The target is a peptidase S24/S26A/S26B/S26C domain-containing protein from a Gammaproteobacteria bacterium.

Target sequence: MSDTDIKAQIEAELAQGSCAASELIALQVIGDSMEPEFKHGAIVVIDQDAVIRDRVYVLVMIEGGLALRQLLIEDERYIIQPLNDAYMHERQEVPQSALKGVIVQQTPPKGRRKDRIIYTYES

Starting nanobody, numbered sequentially rather than by an antibody scheme: QVQLVESGGGLVQPGGSLRLSCAASGFTFSDYSMNWYRQVPGQGLEWVTSISDDGDTWYADSVKGRFTVSRDNPKSTVSLQMNSLKPEDTGVYYCMALSDDPYDEEHWGQGTQVTVSS

Structure prediction before any mutation:
Amino acid sequence: MSDTDIKAQIEAELAQGSCAASELIALQVIGDSMEPEFKHGAIVVIDQDAVIRDRVYVLVMIEGGLALRQLLIEDERYIIQPLNDAYMHERQEVPQSALKGVIVQQTPPKGRRKDRIIYTYES
Amino acid sequence: QVQLVESGGGLVQPGGSLRLSCAASGFTFSDYSMNWYRQVPGQGLEWVTSISDDGDTWYADSVKGRFTVSRDNPKSTVSLQMNSLKPEDTGVYYCMALSDDPYDEEHWGQGTQVTVSS
């Protein structure tokens, strides 16, 4: 996924977004590395101000551009991994500065507003 | 008035099964997508599964293959069959309803406790 494609998707989806004073961005999931939970064509909403916690789903800068991954925090290390077992060779440690935000919502491919899935990482 | 009431929670040993139910009233059930969330002590609210008004289903990675969501529109109920339960599944399970109307907020039940422990 290129930076140009991500930027265009973010601008289009933010135009459809509800509200928010926070740093929310929307982008389309490309590829199958986060299956089964995030399928190609899903729309994710990312909170760039969210607190980073273990097991959240993140937008992260890696070699080749921005990617979506699960974050694991182990002994003060930030480990990112795909959810799809076929991509587990892409599990890697990253600096905290590579983490660009936390997924707080998705809409599955062809989904409607009522099909959105909300990720709440705070009780 | 909108009301969602969960039931069927309880204490079960690891590897066991439970079936949760959510009874809905005060809205046109067949127009809503229905969702299950769980709150684990010391962690936030975690999405578990969803079922659309058209019957499409989605599952969190952590429950896929073990949990099955279903709905019965004539009875205005959504159910969650939970098999092969693990201690990590312990929590308060909430059902939640969503519509396409951006001015219609999320509707939440009060929850039912599931405890998986030997």
């Amino acid at each position: 996924m290129s930076d140009t494609d991500i930027k265009a998707q973010i601008e289009a989806e933010l135009a459809q977004g509800s509200c928010a004073a926070s740093e929310l961005i929307a982008l389309q999931v490309i590829g199958d590395s986060m299956e089964p939970e995030f399928k190609h064509g899903a729309i994710v909403v990312i909170d760039q101000d969210a607190v980073i916690r273990d097991r959240v789903y993140v937008l992260v800068m890696i070699e080749g551009g921005l990617a979506l991954r699960q974050l694991l925090i182990e002994d003060e290390r930030y480990i990112i991994q795909p959810l799809n077992d076929a991509y587990m060779h892409e599990r890697q440690e990253v600096p905290q500065s590579a983490l660009k935000g936390v997924i707080v919502q998705q809409t599955p491919p062809k989904g409607r507003r009522k099909d959105r899935i909300i990720y709440t990482y705070e009780s | 008035q909108v009301q969602l009431v969960e039931s069927g929670g309880g204490l079960v040993q690891p590897g066991g099964s439970l079936r949760l139910s959510c009874a809905a009233s005060g809205f046109t059930f067949s127009d809503y997508s229905m969702n299950w969330y769980r709150q684990v002590p010391g962690q936030g609210l975690e999405w578990v599964t969803s079922i659309s008004d058209d019957g499409d289903t989605w599952y969190a990675d952590s429950v896929k293959g073990r949990f099955t969501v279903s709905r019965d529109n004539p009875k205005s109920t959504v159910s969650l069959q939970m098999n092969s339960l693990k201690p990590e599944d312990t929590g308060v399970y909430y059902c939640m309803a969503l519509s396409d109307d951006p001015y219609d907020e999320e509707h939440w039940g009060q929850g039912t406790q599931v405890t998986v422990s030997s």

Every structure and outcome here is a computed prediction, with nothing measured in a lab.

## Trial 1: S33R/D100W

What does S33R/D100W do, when the binder's S33 hydrogen-bonds to target K114 and D115, and its D100 forms a salt bridge with K114? The pair is predicted to impair binding severely, leaving no reliable placement for the nanobody. Both side chains may be too bulky, and the charge pairing is gone, but their effects cannot be separated.

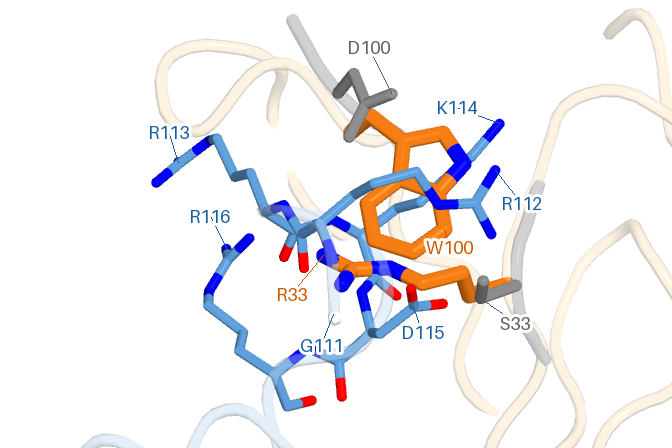
S33R/D100W near target R113, K114 and D115, with old side chains gray, new ones orange and target residues blue. Throughout, dashed lines are the polar contacts of just the one model drawn; a bond that most other predictions lack is treated as absent in the text.

## Trial 2: S52L

Is there room for S52L in CDR2, where serine only grazes target R112 and D115? The calculation strongly disfavors it. Leucine lies against D115, which loses its contacts with binder S33 and W58. A greasy side chain probably crowds this polar spot.

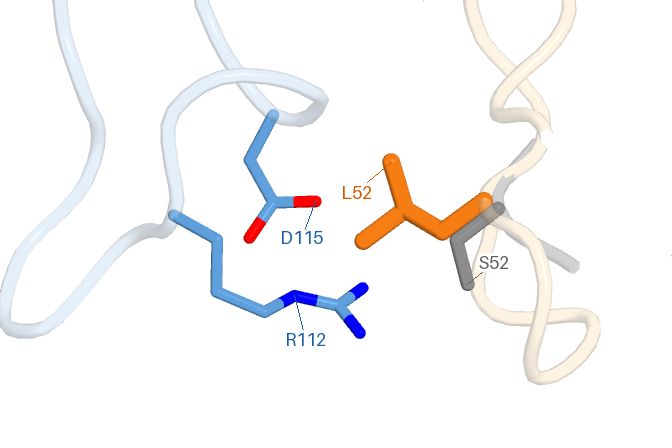
S52L beside target R112 and D115.

## Trial 3: D54N

How does D54N fare, given that this CDR2 aspartate forms a salt bridge with target R112? It is predicted to improve binding and becomes the best design so far. Asparagine only brushes R112, so the contacts do not explain the gain; the salt bridge appears dispensable.

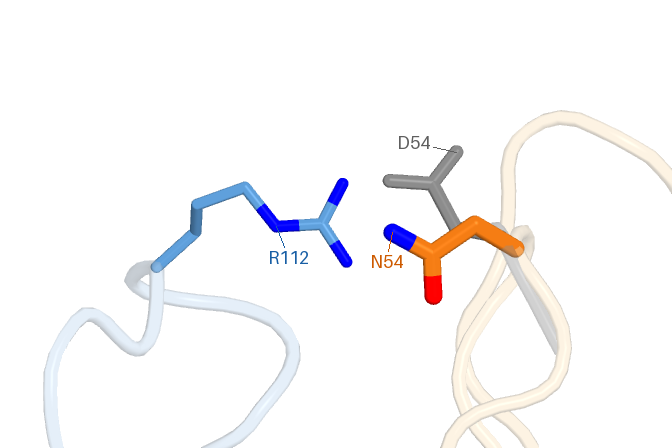
D54N beside target R112.

## Trial 4: N35H/Y59F

What follows from N35H/Y59F, at binder residues that lightly touch target R116 and E37, respectively? The pair comes out ahead in the prediction and is carried forward. H35 hydrogen-bonds to the K114 backbone, as binder S33 stops doing so, and rests against D115. F59 remains peripheral. Histidine's longer reach is a plausible cause, though neither substitution is tested alone.

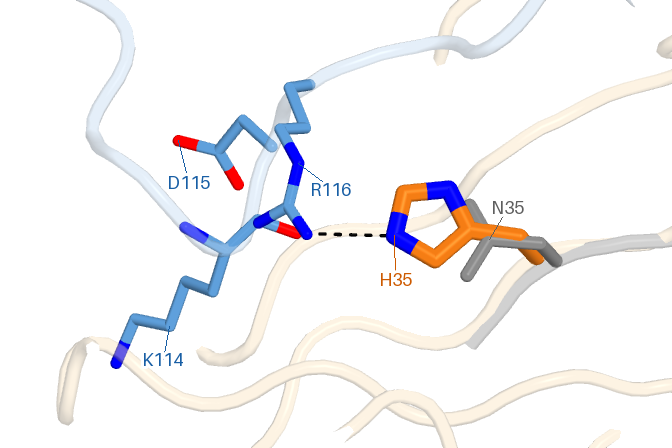
N35H with target K114, D115 and R116.

## Trial 5: L98D/D101S

Can CDR3 take L98D/D101S, where L98 lies against target K114 and R116 and the backbone of D101 hydrogen-bonds to R113? This is expected to hurt badly, and no dependable complex emerges. Leucine may supply nonpolar contact with those long basic side chains that aspartate cannot, although D101S could also contribute.

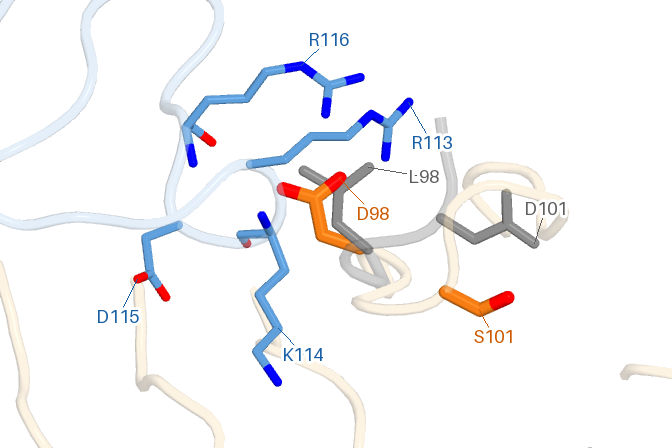
L98D/D101S near target R113, K114 and R116.

## Trial 6: D101E

What about D101E, which lengthens the binder residue whose backbone bonds to target R113? It falls far behind in the prediction. E101 finds no lasting partner, the nanobody repositions, and its H35 loses K114 and D115. Since the charge is unchanged, length may matter here, perhaps through loop shape.

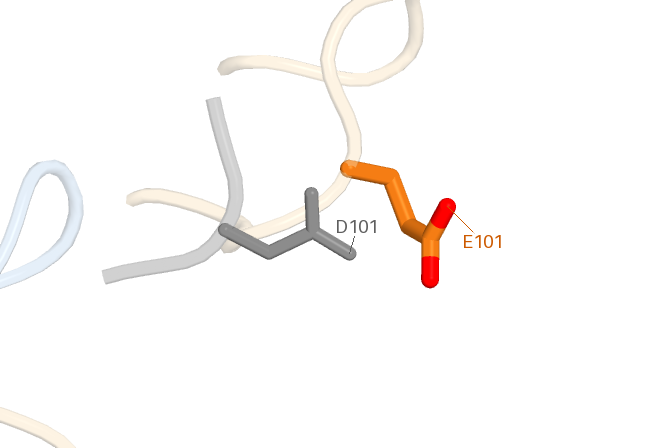
The binder's D101E site, with no target residue near enough to show.

## Trial 7: H35N/P102D

What happens with H35N/P102D, when binder H35 contacts target K114 and D115 and P102 just skims R113? The pair is predicted to be deleterious. N35 only grazes R116, D102 adds no firm contact, and the nanobody settles differently, losing its D53 salt bridge to K114. This fits a useful role for histidine, but P102D may share responsibility.

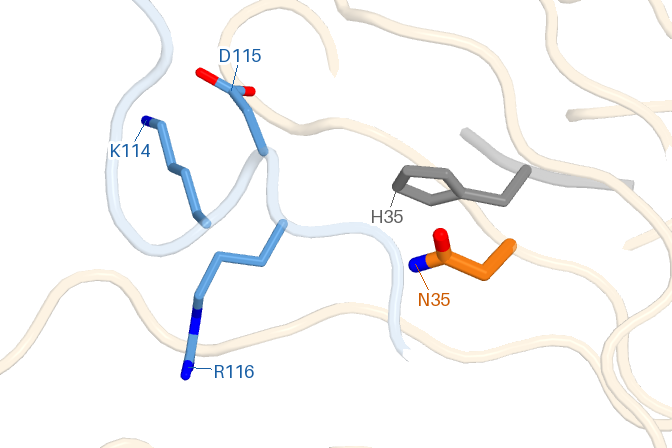
H35N with target K114, D115 and R116.

## Trial 8: D100Y/E106F

How do the aromatics of D100Y/E106F compare with two CDR3 acids that form salt bridges to target K114 and R116, respectively? They are heavily disfavored by the calculation, which yields no trustworthy arrangement. Removing two negative charges opposite a basic stretch is a likely reason.

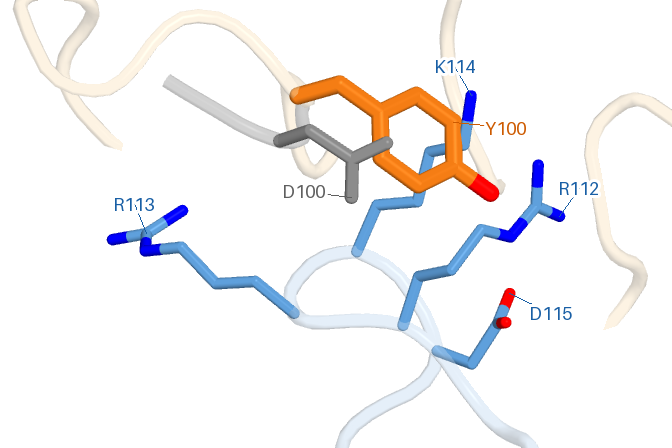
D100Y near target R112, R113, K114 and D115.

## Trial 9: F59S/D101N

Does F59S/D101N matter, with binder F59 at the fringe of target E37 and the D101 backbone bonded to R113? The pair is predicted to be neutral and is not kept. Both new residues make only faint contact, and binder E106 loses its salt bridge to R116. Apparently the ring at 59, the charge at 101 and that bridge are not essential.

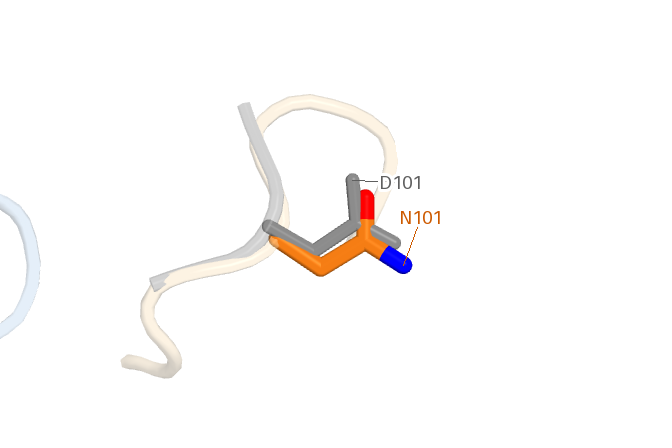
The binder's D101N site, with no target residue in range.

## Trial 10: H35D/D53E

Where does H35D/D53E lead, when binder H35 contacts target K114 and D115, and D53 forms salt bridges with R112 and K114? It is expected to hurt greatly, with no credible docking. D35 may repel the target's D115, and the longer E53 may misplace its charge; either could be responsible.

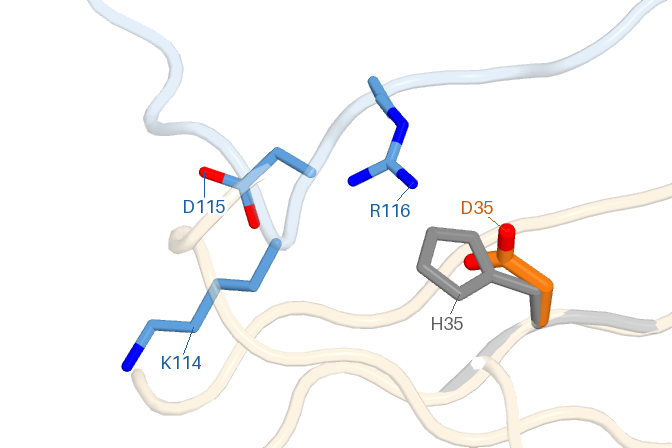
H35D near target K114, D115 and R116.

## Trial 11: W58Y/P102Q

What comes of W58Y/P102Q, where binder W58 leans on target P108 and D115 and P102 has slight contact with R113? The calculation favors the pair, making it the best design so far. Y58 keeps P108 but leaves D115, Q102 stays marginal, and the binder's E106 bridge to R116 disappears. A smaller ring seems sufficient against the proline, but these contacts do not account for the gain.

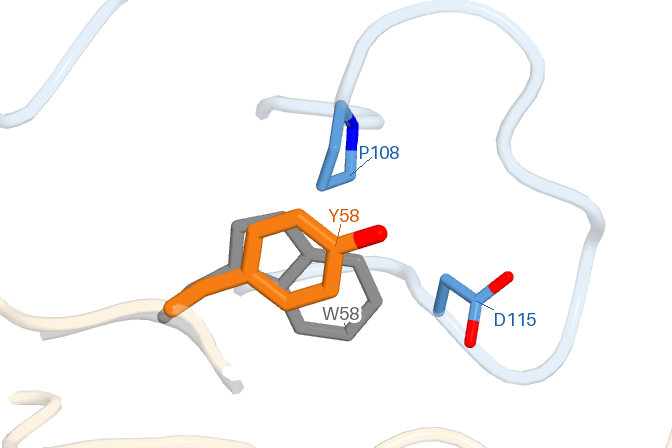
W58Y with target P108 and D115.

## Trial 12: S52R

How does S52R play out, replacing a serine that scarcely reaches target D115? It is predicted to impair binding sharply. R52 gains a salt bridge with D115 and contacts with P108 and P109, but the nanobody moves and its H35 loses K114 and D115. As with leucine, extra bulk seems to disturb neighboring contacts.

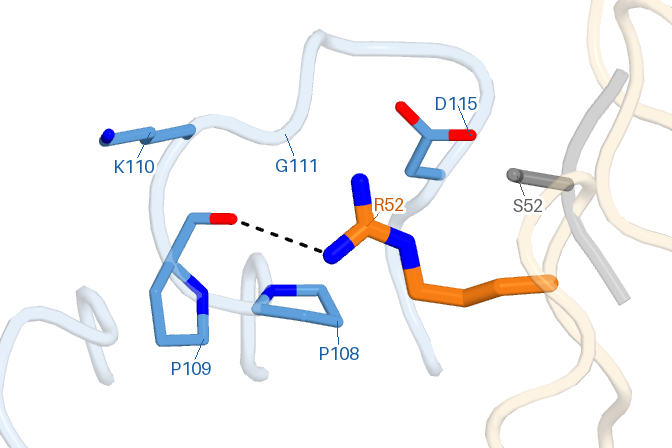
S52R with target P108, P109 and D115.

## Trial 13: D100Y

What does D100Y do alone, now that binder D100 forms salt bridges with target R112 and K114 and hydrogen-bonds to the backbone of R113 and K114? It comes out far behind in the prediction, without a convincing bound position. Tyrosine presumably cannot replace a compact carboxylate in this network, which could suffice to explain trial 8.

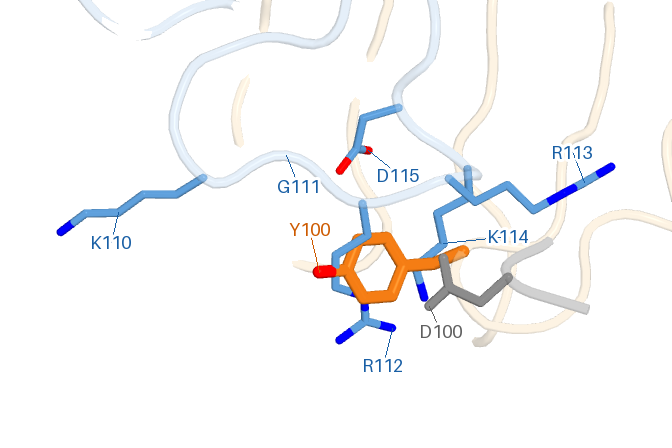
D100Y near target R112, R113 and K114.

## Trial 14: L98E/D100E

Do glutamates suit CDR3 in L98E/D100E, where L98 rests against target K114 and D100 engages R112 through K114? The pair is predicted to be highly deleterious, and the complex becomes uncertain. More negative charge is apparently not enough: E100 may overreach, or E98 may sacrifice nonpolar contact.

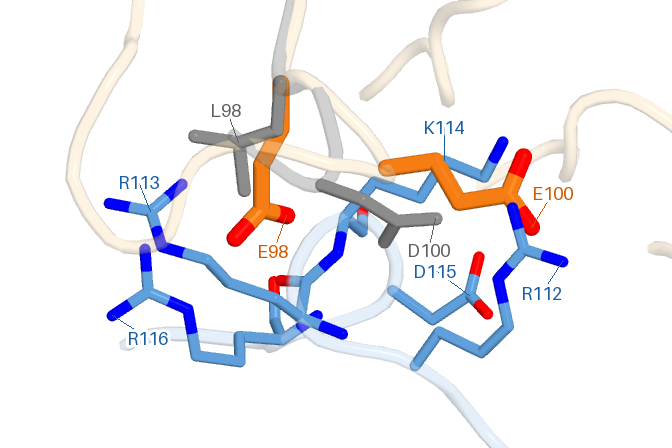
L98E/D100E near target R112, K114 and R116.

## Trial 15: Y32D/Q102Y

What is the effect of Y32D/Q102Y, at binder residues that merely brush target K114 and R113, respectively? The calculation disfavors it by a wide margin. D32 gains a salt bridge with K114, but Y102 has no stable contact, and the nanobody shifts, separating its D31, S33 and H35 from K114. One new bridge probably cannot offset those losses.

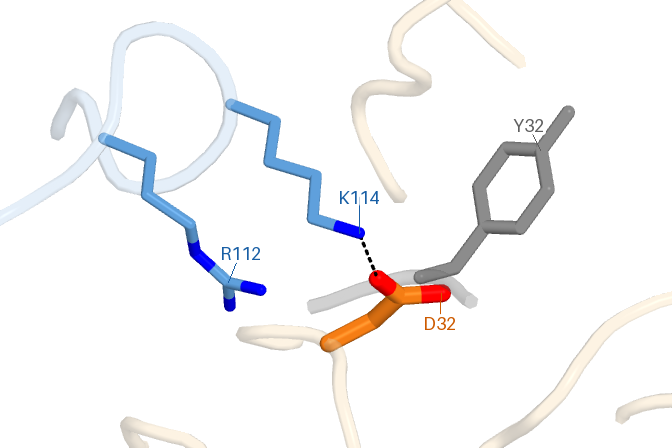
Y32D with target R112 and K114.

## Trial 16: D100S/Q102R

How about D100S/Q102R, when binder D100 grips target R112 through K114 and Q102 sits at the edge of R113? It is expected to hurt considerably. S100 only skims K114, R102 has no consistent partner, and binder S99 loses its backbone bond to R113. The missing carboxylate is the likeliest cause, though arginine may also be repelled by this basic stretch.

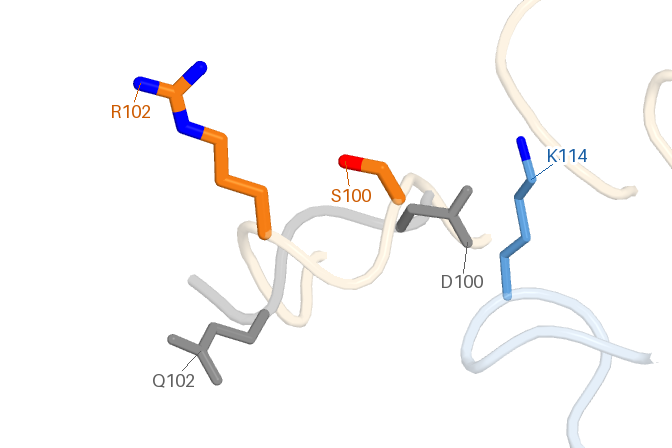
D100S/Q102R with target K114.

## Trial 17: D101Y

Can position 101 accommodate D101Y, now that the binder's aspartate only grazes target R113? A large loss of binding is predicted. Y101 makes no persistent contact, and binder D61 parts from target L83. The contacts explain little, but with glutamate also disfavored and asparagine tolerated in a pair, the loop may need a side chain of aspartate's size.

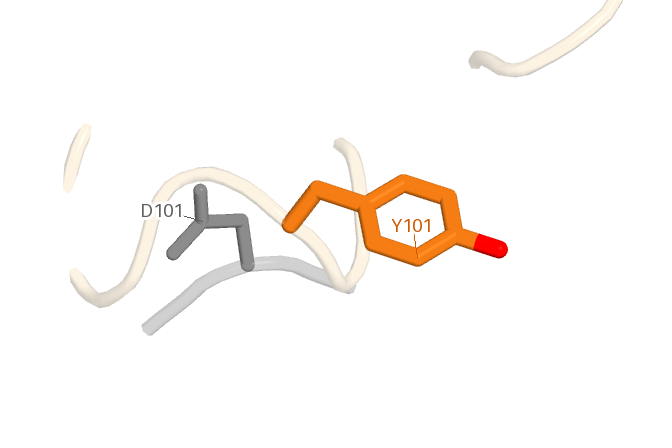
The binder's D101Y site, with no target residue close enough to appear.

## Trial 18: S33T

What changes with S33T in CDR1, where serine lies against target K114 and hydrogen-bonds to D115? The prediction is about level, so serine stays. Threonine keeps both contacts, probably because it retains a hydroxyl on a small side chain, although binder S99 loses its backbone bond to R113.

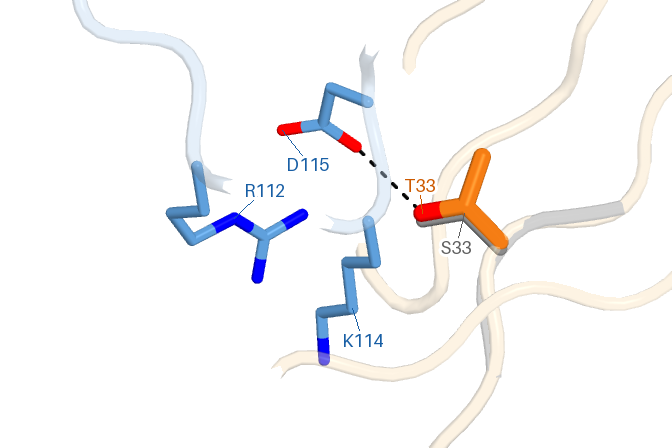
S33T with target R112, K114 and D115.

## What the predictions favor

The best design overall comes from trial 11. It carries N35H/D54N/W58Y/Y59F/P102Q and is predicted to bind far better than the starting nanobody, with a confidently modelled interface.

Final sequence: QVQLVESGGGLVQPGGSLRLSCAASGFTFSDYSMHWYRQVPGQGLEWVTSISDNGDTYFADSVKGRFTVSRDNPKSTVSLQMNSLKPEDTGVYYCMALSDDQYDEEHWGQGTQVTVSS

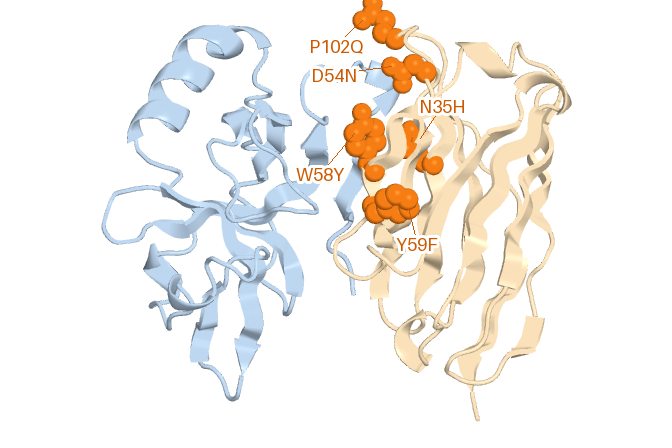
The final complex, with the target pale blue, the binder pale orange and side chains that differ from the start as orange spheres.

The predictions favor a binder fitted closely around target R112 through D115. Aspartate at binder position 100 appears central, pairing with R112 and K114 while bonding to the target backbone. Binder D53 adds salt bridges and L98 lies against K114, though substitutions at these two were tried only in pairs. The preferred surroundings are serine or threonine at 33, histidine at 35, a small residue at 52, neutral asparagine at 54, tyrosine at 58 against target P108, and aspartate or possibly asparagine at 101.

Binder framework residues Y37, L45, W47, D61 and K64 complete the modelled interface, meeting target I117, I118 and T120 in strands and P36, E37 and L83 in loops; none was varied.

The calculations argue against replacing D100, enlarging 52 or 101, and adding charge simply to complement the target. In these trials, a new salt bridge does not compensate for disturbing the contacts around target K114 and D115.